The target was the flagellar protein FlgN from Sphingomonas.

Target sequence: MSEMVLDRLIASQESLIAALDGDEAEAIEQALTGFAEAIGGLKGVAGWRDAPSVVTRVTHALQLAEAARIRTVYLADRPRRQIERLTAAGSGRVAAGLAYGRNGMMRA

Starting nanobody, numbered sequentially along the chain: DVQLQASGGGSVQAGGSLRLSCVASQNLSTMSILGWYRQVPGSQRERVALIVGDYTHYAGSVEGRFTISRDNAKNSIYLQMNNLKPEDSAVYYCRALDYRTYWGQGTQVTVSS

All structures here were computer models of the complex, and all binding outcomes were predicted from them rather than measured.

## Step 1: Two leucines in CDR2

The binding outlook for p.Gly53Leu + p.Tyr55Leu was likely negative, so the starting nanobody remained the parent sequence. Binder Gly53 had grazed target Gln63, while binder Tyr55 had hydrogen-bonded to target Gln13 and rested against His60. The variant had no reliable binding pose. Leucine lacks tyrosine's ring and hydroxyl and needs more room than glycine, so either mutation could have been responsible.

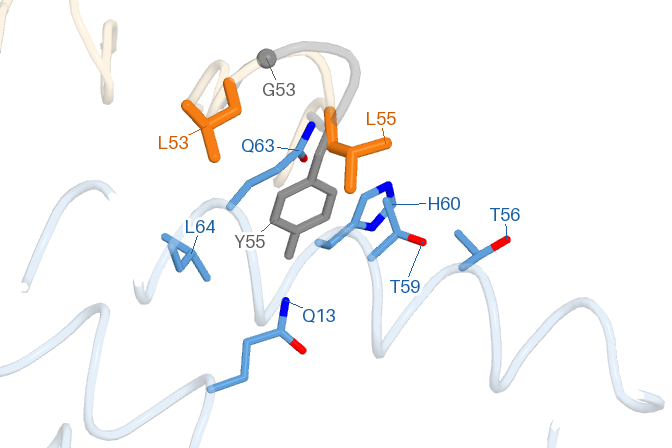
p.Gly53Leu + p.Tyr55Leu overlaid on the parent pose near target Gln13, His60 and Gln63, with old side chains gray, new ones orange and target residues blue. Only one of the repeated predictions is pictured each time, with dashes for its possible hydrogen bonds; the text counts only contacts that most of the models share.

## Step 2: Positions 50, 95 and 100

Between the parent sequence and p.Leu50Phe + p.Arg95Phe + p.Arg100Asn, the better predicted binder was the parent. Leu50 in CDR2 had leaned on target Ile17. In CDR3, Arg95 had hydrogen-bonded to the backbone of target Leu20, and Arg100 to target Tyr74. The variant could not be placed with confidence. Losing the long hydrogen-bond donors may have mattered, but the mutations' effects were inseparable.

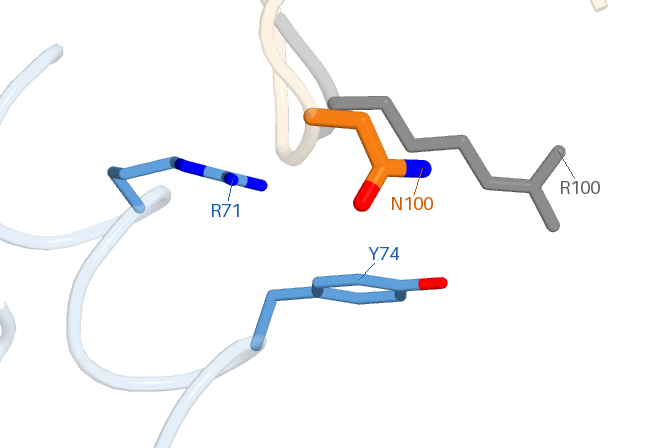
p.Arg100Asn overlaid on the parent pose beside target Arg71 and Tyr74.

## Step 3: Three mutations in CDR3

After p.Arg95Leu + p.Leu97Lys + p.Tyr99Leu, the modelled interface was plausibly less stable. Binder Leu97 had sat against target Arg71, and binder Tyr99 against target Tyr74, with its backbone hydrogen-bonded to Arg71. No dependable pose emerged. A leucine side chain could not replace Arg95's bond to target Leu20, and lysine might have been repelled by target Arg71.

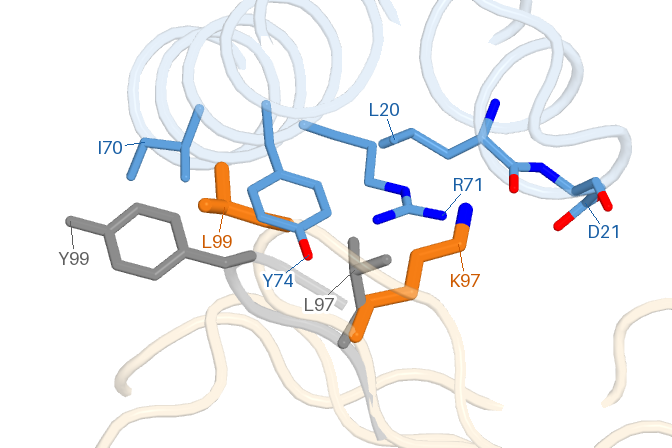
p.Leu97Lys + p.Tyr99Leu overlaid on the parent pose near target Leu20, Arg71 and Tyr74.

## Step 4: Isoleucine at 95

For p.Arg95Ile alone, the predicted effect on binding was negative. The model no longer settled on a pose, and this time the loss traced to one CDR3 position. Isoleucine is short, branched and nonpolar, which suggested that the binder needed arginine's reach and its hydrogen bond to the backbone of target Leu20.

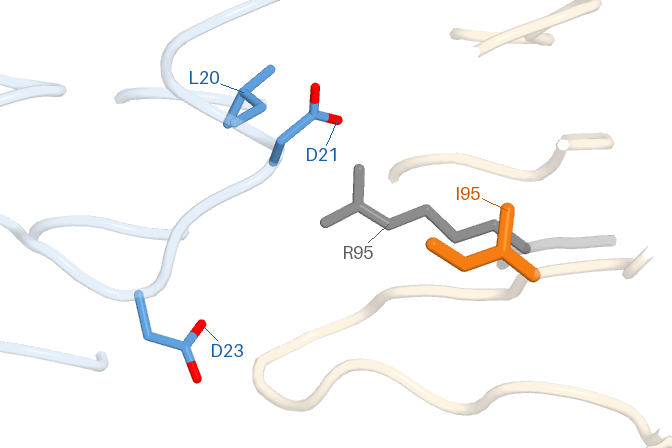
p.Arg95Ile beside target Leu20, Asp21 and Asp23.

## Step 5: Asparagine at 57

Of the parent sequence and p.His57Asn, the variant was expected to bind better, and it became the new parent. His57 in CDR2 had packed against target Ile17, which the smaller Asn57 only brushed. Meanwhile, binder Tyr55 gained packing with target Ile17 and Leu64, and binder Arg95 gained a salt bridge to Asp23 in a target loop. Trimming position 57 may have let the tyrosine ring settle onto that hydrophobic patch.

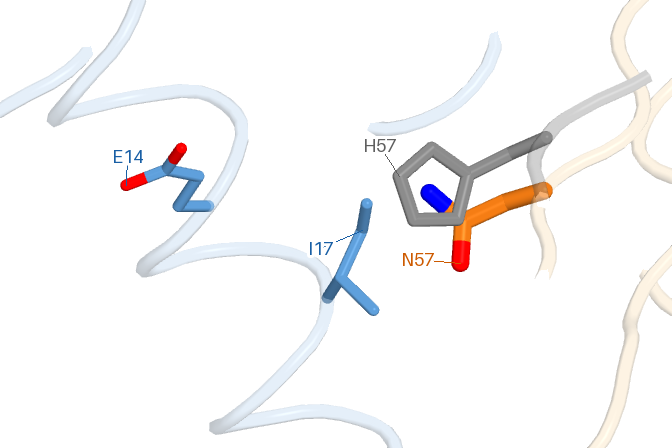
p.His57Asn beside target Glu14 and Ile17.

## Step 6: Positions 55 and 95

With p.Tyr55Leu + p.Arg95Ser, the computed interface looked far less stable than the new parent's. The mutations removed the ring lying across target Ile17, His60 and Leu64, along with the arginine linking to target Leu20 and Asp23. No convincing pose remained. Serine can hydrogen-bond, but it is uncharged and was probably too short to substitute.

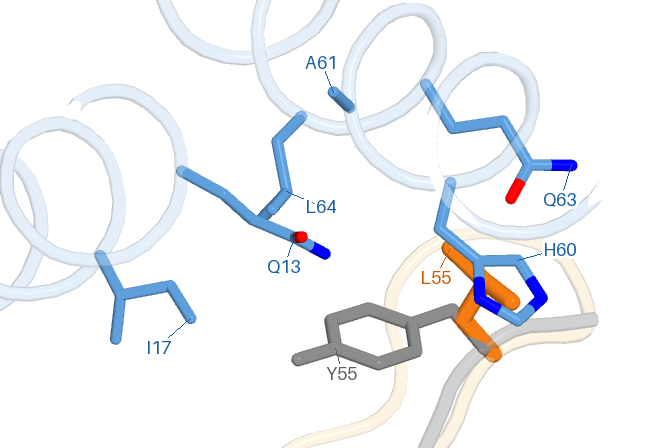
p.Tyr55Leu overlaid on the parent pose near target Ile17, His60 and Leu64.

## Step 7: Positions 55, 97 and 101

The binding forecast for p.Tyr55Gln + p.Leu97Arg + p.Thr101Ile was strongly negative. Binder Leu97 and Thr101, both in CDR3, had rested against target Arg71. The variant's placement was uncertain. Arginine at 97 could have brought like charges together, while glutamine at 55 gave up the aromatic surface, so no single mutation could be blamed.

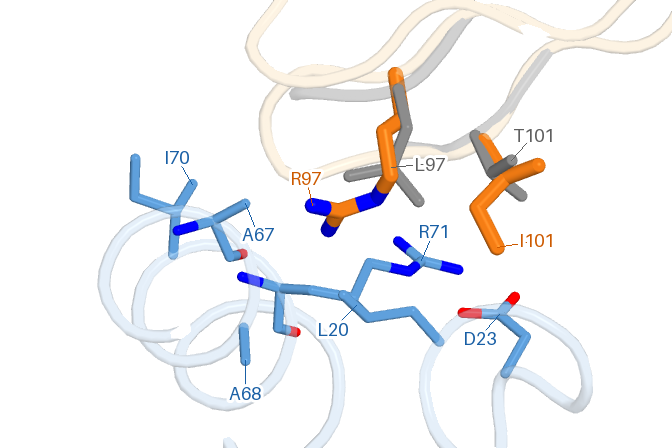
p.Leu97Arg + p.Thr101Ile overlaid on the parent pose near target Leu20, Ala67 and Arg71.

## Step 8: Asparagine at 55

Against p.Tyr55Asn, the parent sequence was by far the better predicted binder. This mutation alone was enough to leave the pose unresolved. A small polar amide was presumably a poor cover for target Ile17 and Leu64, and it offered no ring to lay against target His60.

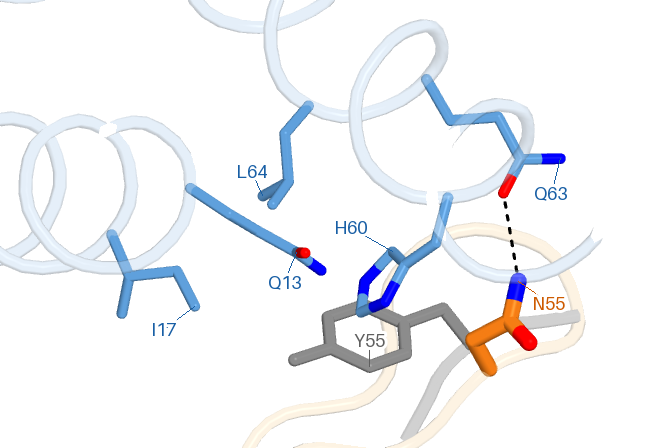
p.Tyr55Asn among target Gln13, Ile17, His60 and Leu64.

## Step 9: Isoleucine at 55

After p.Tyr55Ile, the modelled interface was plausibly much less stable. Isoleucine kept this CDR2 position hydrophobic, yet it too yielded no trustworthy pose. Hydrophobicity alone therefore seemed insufficient, and spanning target Ile17, His60 and Leu64 probably took tyrosine's length and flat shape.

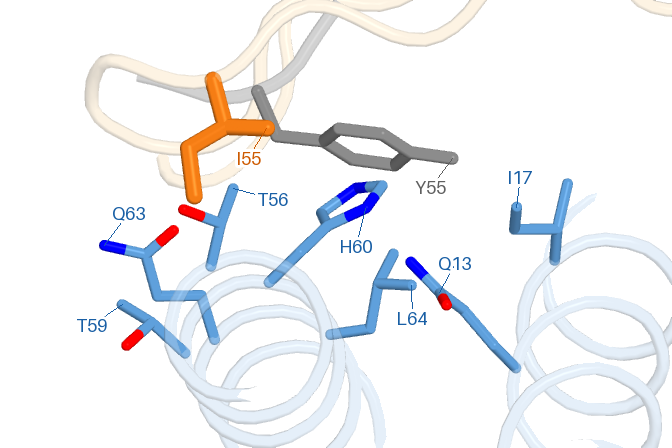
p.Tyr55Ile among target Ile17, His60, Gln63 and Leu64.

## Step 10: Positions 54, 98 and 99

The predicted binding outlook for p.Asp54Thr + p.Asp98Asn + p.Tyr99Gln was positive, and all three were carried forward. Asp54 in CDR2 had only skimmed target His60 and Gln63, whereas Thr54 hydrogen-bonded to Gln63. In CDR3, Asn98 stayed peripheral, near target Ile70 and Arg71. Binder Gln99 kept both the packing against target Tyr74 and the backbone bond to Arg71, and binder Arg100 regained the hydrogen bond to target Tyr74 seen at the start.

The added bonds may have helped, as may shedding two negative charges, but no mutation was tested alone.

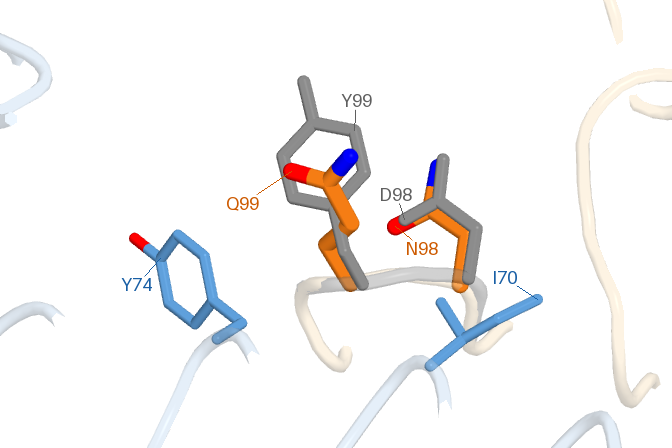
p.Asp98Asn + p.Tyr99Gln beside target Ile70 and Tyr74.

## Step 11: Positions 33 and 98

Between the parent sequence and p.Ile33Val + p.Asn98Gln, the better predicted binder was the variant, which took over as parent. Ile33 in CDR1 had packed against target Leu20 and Ala67, while valine, one carbon smaller, touched them only lightly. Binder Gln98 stayed as loosely associated with target Ile70 and Arg71 as Asn98 had been. These contacts did not explain the improvement.

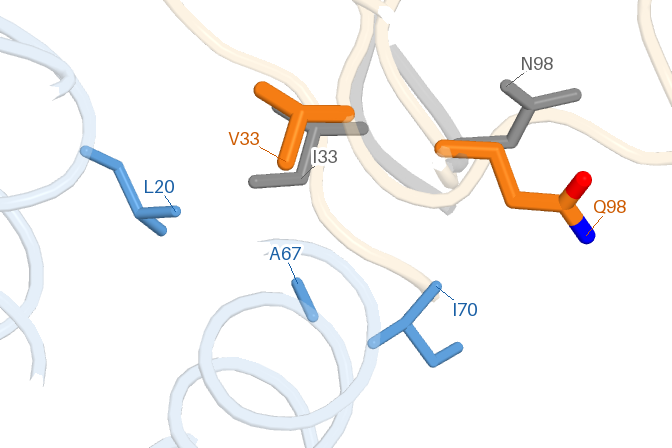
p.Ile33Val + p.Asn98Gln near target Leu20, Ala67 and Ile70.

## Step 12: Rings at 50 and 95

With p.Leu50His + p.Arg95Tyr, the interface was predicted to be far less stable. Binder Leu50 had by then made only glancing contact with target Ile17 and Asp21, whereas binder Arg95 still held target Leu20 and Asp23. The variant lacked a credible pose. Tyrosine cannot form a salt bridge, which made position 95 the likelier cause, though the histidine may have contributed.

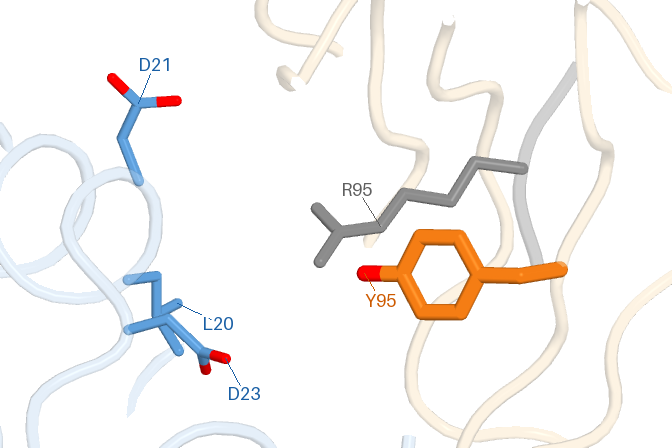
p.Arg95Tyr beside target Leu20, Asp21 and Asp23.

## Step 13: Threonine at 55, phenylalanine at 97

For p.Tyr55Thr + p.Leu97Phe, the computed binding outlook was strongly negative. The nanobody shifted, putting Thr55 against target Thr59 and Phe97 against target Ala25, Ile28, Glu29 and Leu32. Binder Ser32 lost its packing with target Ala67, and binder Arg100 its hydrogen bond to target Tyr74. The new, largely hydrophobic contacts apparently did not make up for the original arrangement.

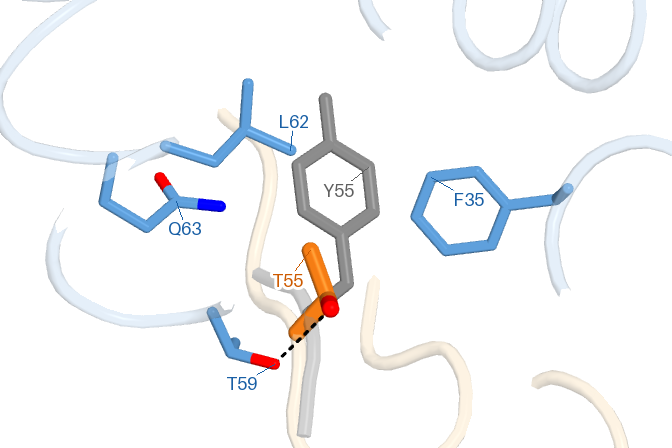
p.Tyr55Thr near target Phe35, Thr59, Leu62 and Gln63, with the parent overlaid on the variant's pose.

## Step 14: Positions 100 and 101

Of the parent sequence and p.Arg100Pro + p.Thr101Leu, the parent was expected to bind far better. Binder Pro100 still lay against target Tyr74 but made no hydrogen bond, and binder Leu101 had no lasting contact to replace threonine's with target Arg71. Binder Leu97 also moved from target Arg71 to Leu20, and binder Gln99 lost its packing with target Tyr74. Proline's constrained backbone may have reshaped CDR3, although its effect was not isolated.

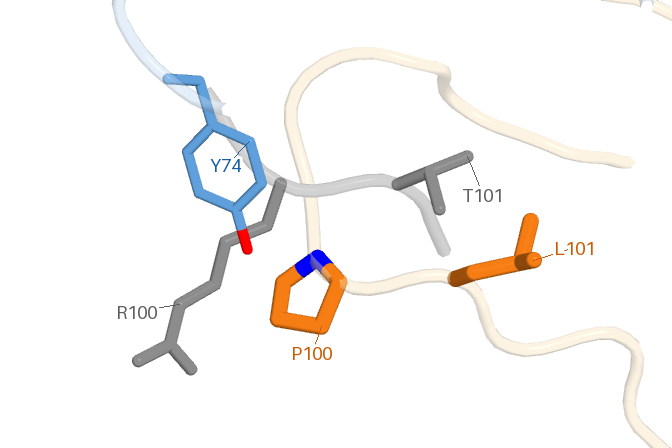
p.Arg100Pro + p.Thr101Leu near target Tyr74, with the parent overlaid on the variant's pose.

## Step 15: Valine at 53

After p.Gly53Val, the modelled interface was plausibly far less stable. Binder Gly53 had scarcely reached target Gln63, yet replacing it left no well-defined pose. CDR2 may have needed glycine's small size or backbone freedom, which would also fit the leucine result in step 1.

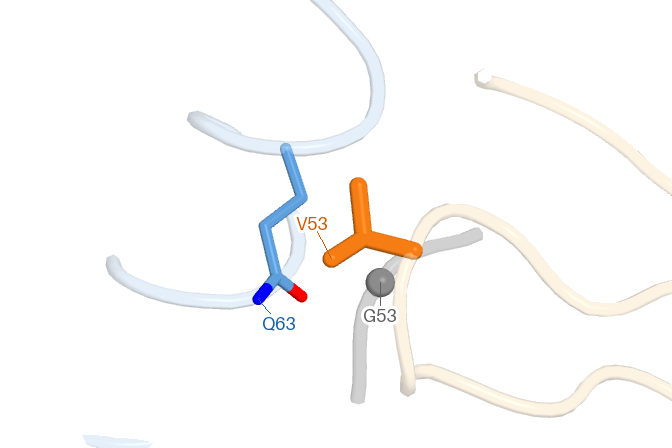
p.Gly53Val overlaid on the parent pose beside target Gln63.

## Step 16: Proline at 55, aspartate at 97

The binding forecast for p.Tyr55Pro + p.Leu97Asp was strongly negative. No reliable complex emerged. Proline removed the aromatic cover over target Ile17, His60 and Leu64 and may have distorted CDR2. Aspartate might in principle have paired with target Arg71, but it sacrificed leucine's packing surface, and the proline obscured its effect.

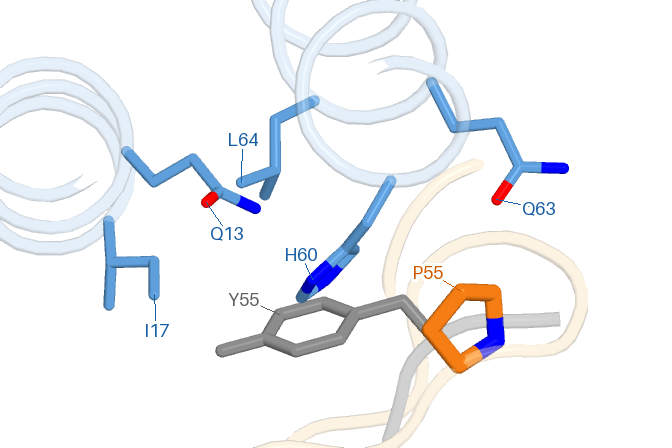
p.Tyr55Pro among target Gln13, Ile17, His60 and Leu64.

## Step 17: Positions 57 and 100

Against p.Asn57Arg + p.Arg100His, the parent sequence was the better predicted binder. Binder Arg57 formed a salt bridge with target Glu14 and lay against Ile17, while binder His100 preserved the hydrogen bond and packing with target Tyr74. The contacts thus gave no clear reason for the decline. A preference for a small residue at 57 would fit step 5, but the change at 100 could equally have mattered.

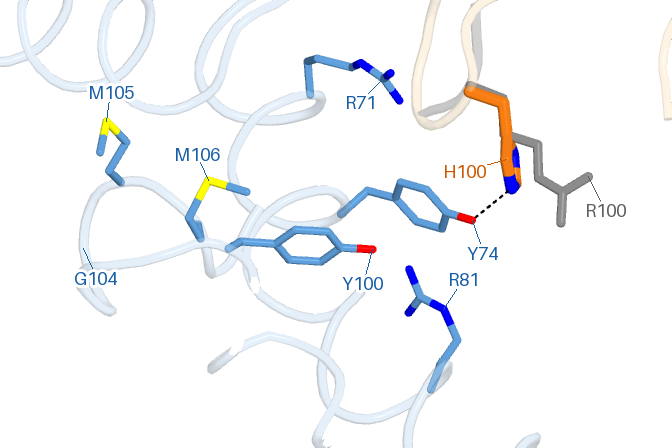
p.Arg100His with target residues including Arg71, Tyr74 and Arg81.

## Step 18: One mutation in each CDR

With p.Ser32Leu + p.Tyr55Arg + p.Gln99Lys, the computed interface looked much less stable. Ser32 in CDR1 had fitted against target Ala67, where leucine may have been too bulky. Arginine put a charge in place of the binder's Tyr55 ring, and lysine added another near target Arg71. Without a dependable pose, these remained guesses.

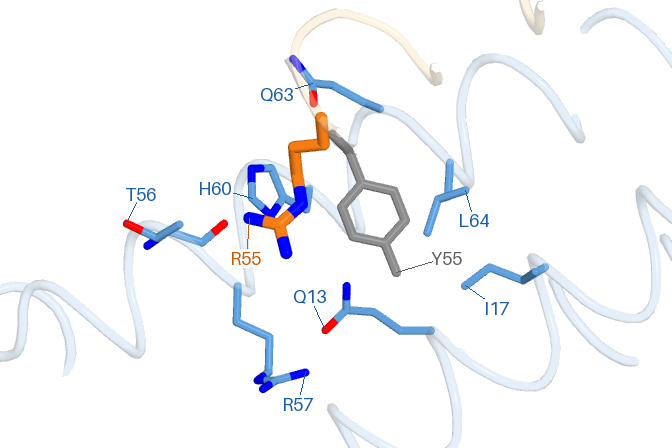
p.Tyr55Arg overlaid on the parent pose near target Ile17, His60 and Leu64.

## Step 19: Positions 95 and 98

The predicted binding outlook for p.Arg95Tyr + p.Gln98Ala was strongly negative. Binder Gln98 had only grazed target Ile70 and Arg71, so the uncertain pose more likely reflected losing Arg95's bonds to target Leu20 and Asp23. That reading agreed with the single mutation in step 4.

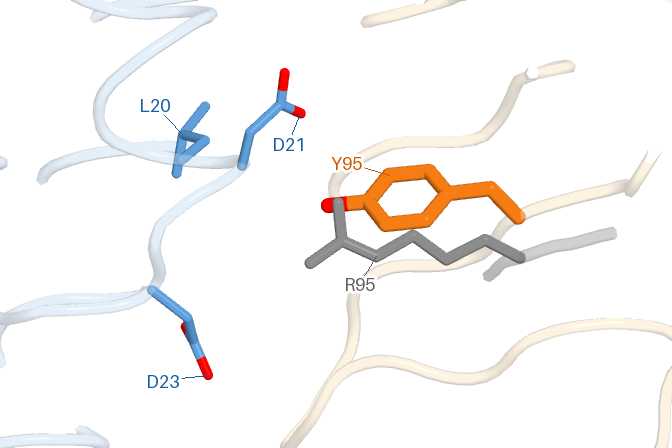
p.Arg95Tyr near target Leu20, Asp21 and Asp23.

## What the predictions favored

The best design came from step 11 and was predicted to bind far better than the start, with a confidently modelled interface. It carried p.Ile33Val + p.Asp54Thr + p.His57Asn + p.Asp98Gln + p.Tyr99Gln.

Final sequence: DVQLQASGGGSVQAGGSLRLSCVASQNLSTMSVLGWYRQVPGSQRERVALIVGTYTNYAGSVEGRFTISRDNAKNSIYLQMNNLKPEDSAVYYCRALQQRTYWGQGTQVTVSS

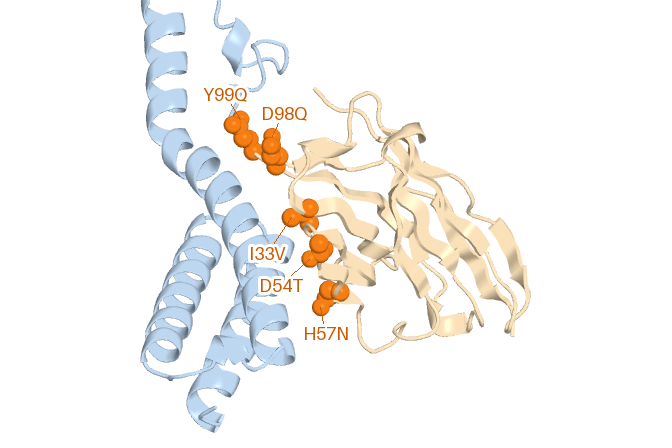
The final complex, with the target pale blue, the binder pale orange and side chains that differ from the start as orange spheres.

The predictions most clearly favored tyrosine at binder position 55, covering target Ile17, His60 and Leu64, and arginine at binder position 95, reaching the target's Leu20 backbone and Asp23. Every variant that replaced either fared worse, although no other aromatic residue was tried at 55.

Around these, the favored binder had glycine at 53, a small polar residue at 57, and threonine at 54 bonding to target Gln63. Its Leu97 and Thr101 rested against target Arg71, its Gln99 and Arg100 engaged target Tyr74, and its position 98 was neutral. Binder Ser32 met target Ala67, and binder Val52 met target Gln63 and Leu64. Framework Tyr37 and Arg47 held target Asp21 by hydrogen bonding and charge pairing, though like Val52 they were never varied.

The models argued against bulk at binder position 53 and, less certainly because the mutations came in combinations, against charged or aromatic residues at 97, large ones at 57 and proline at 100.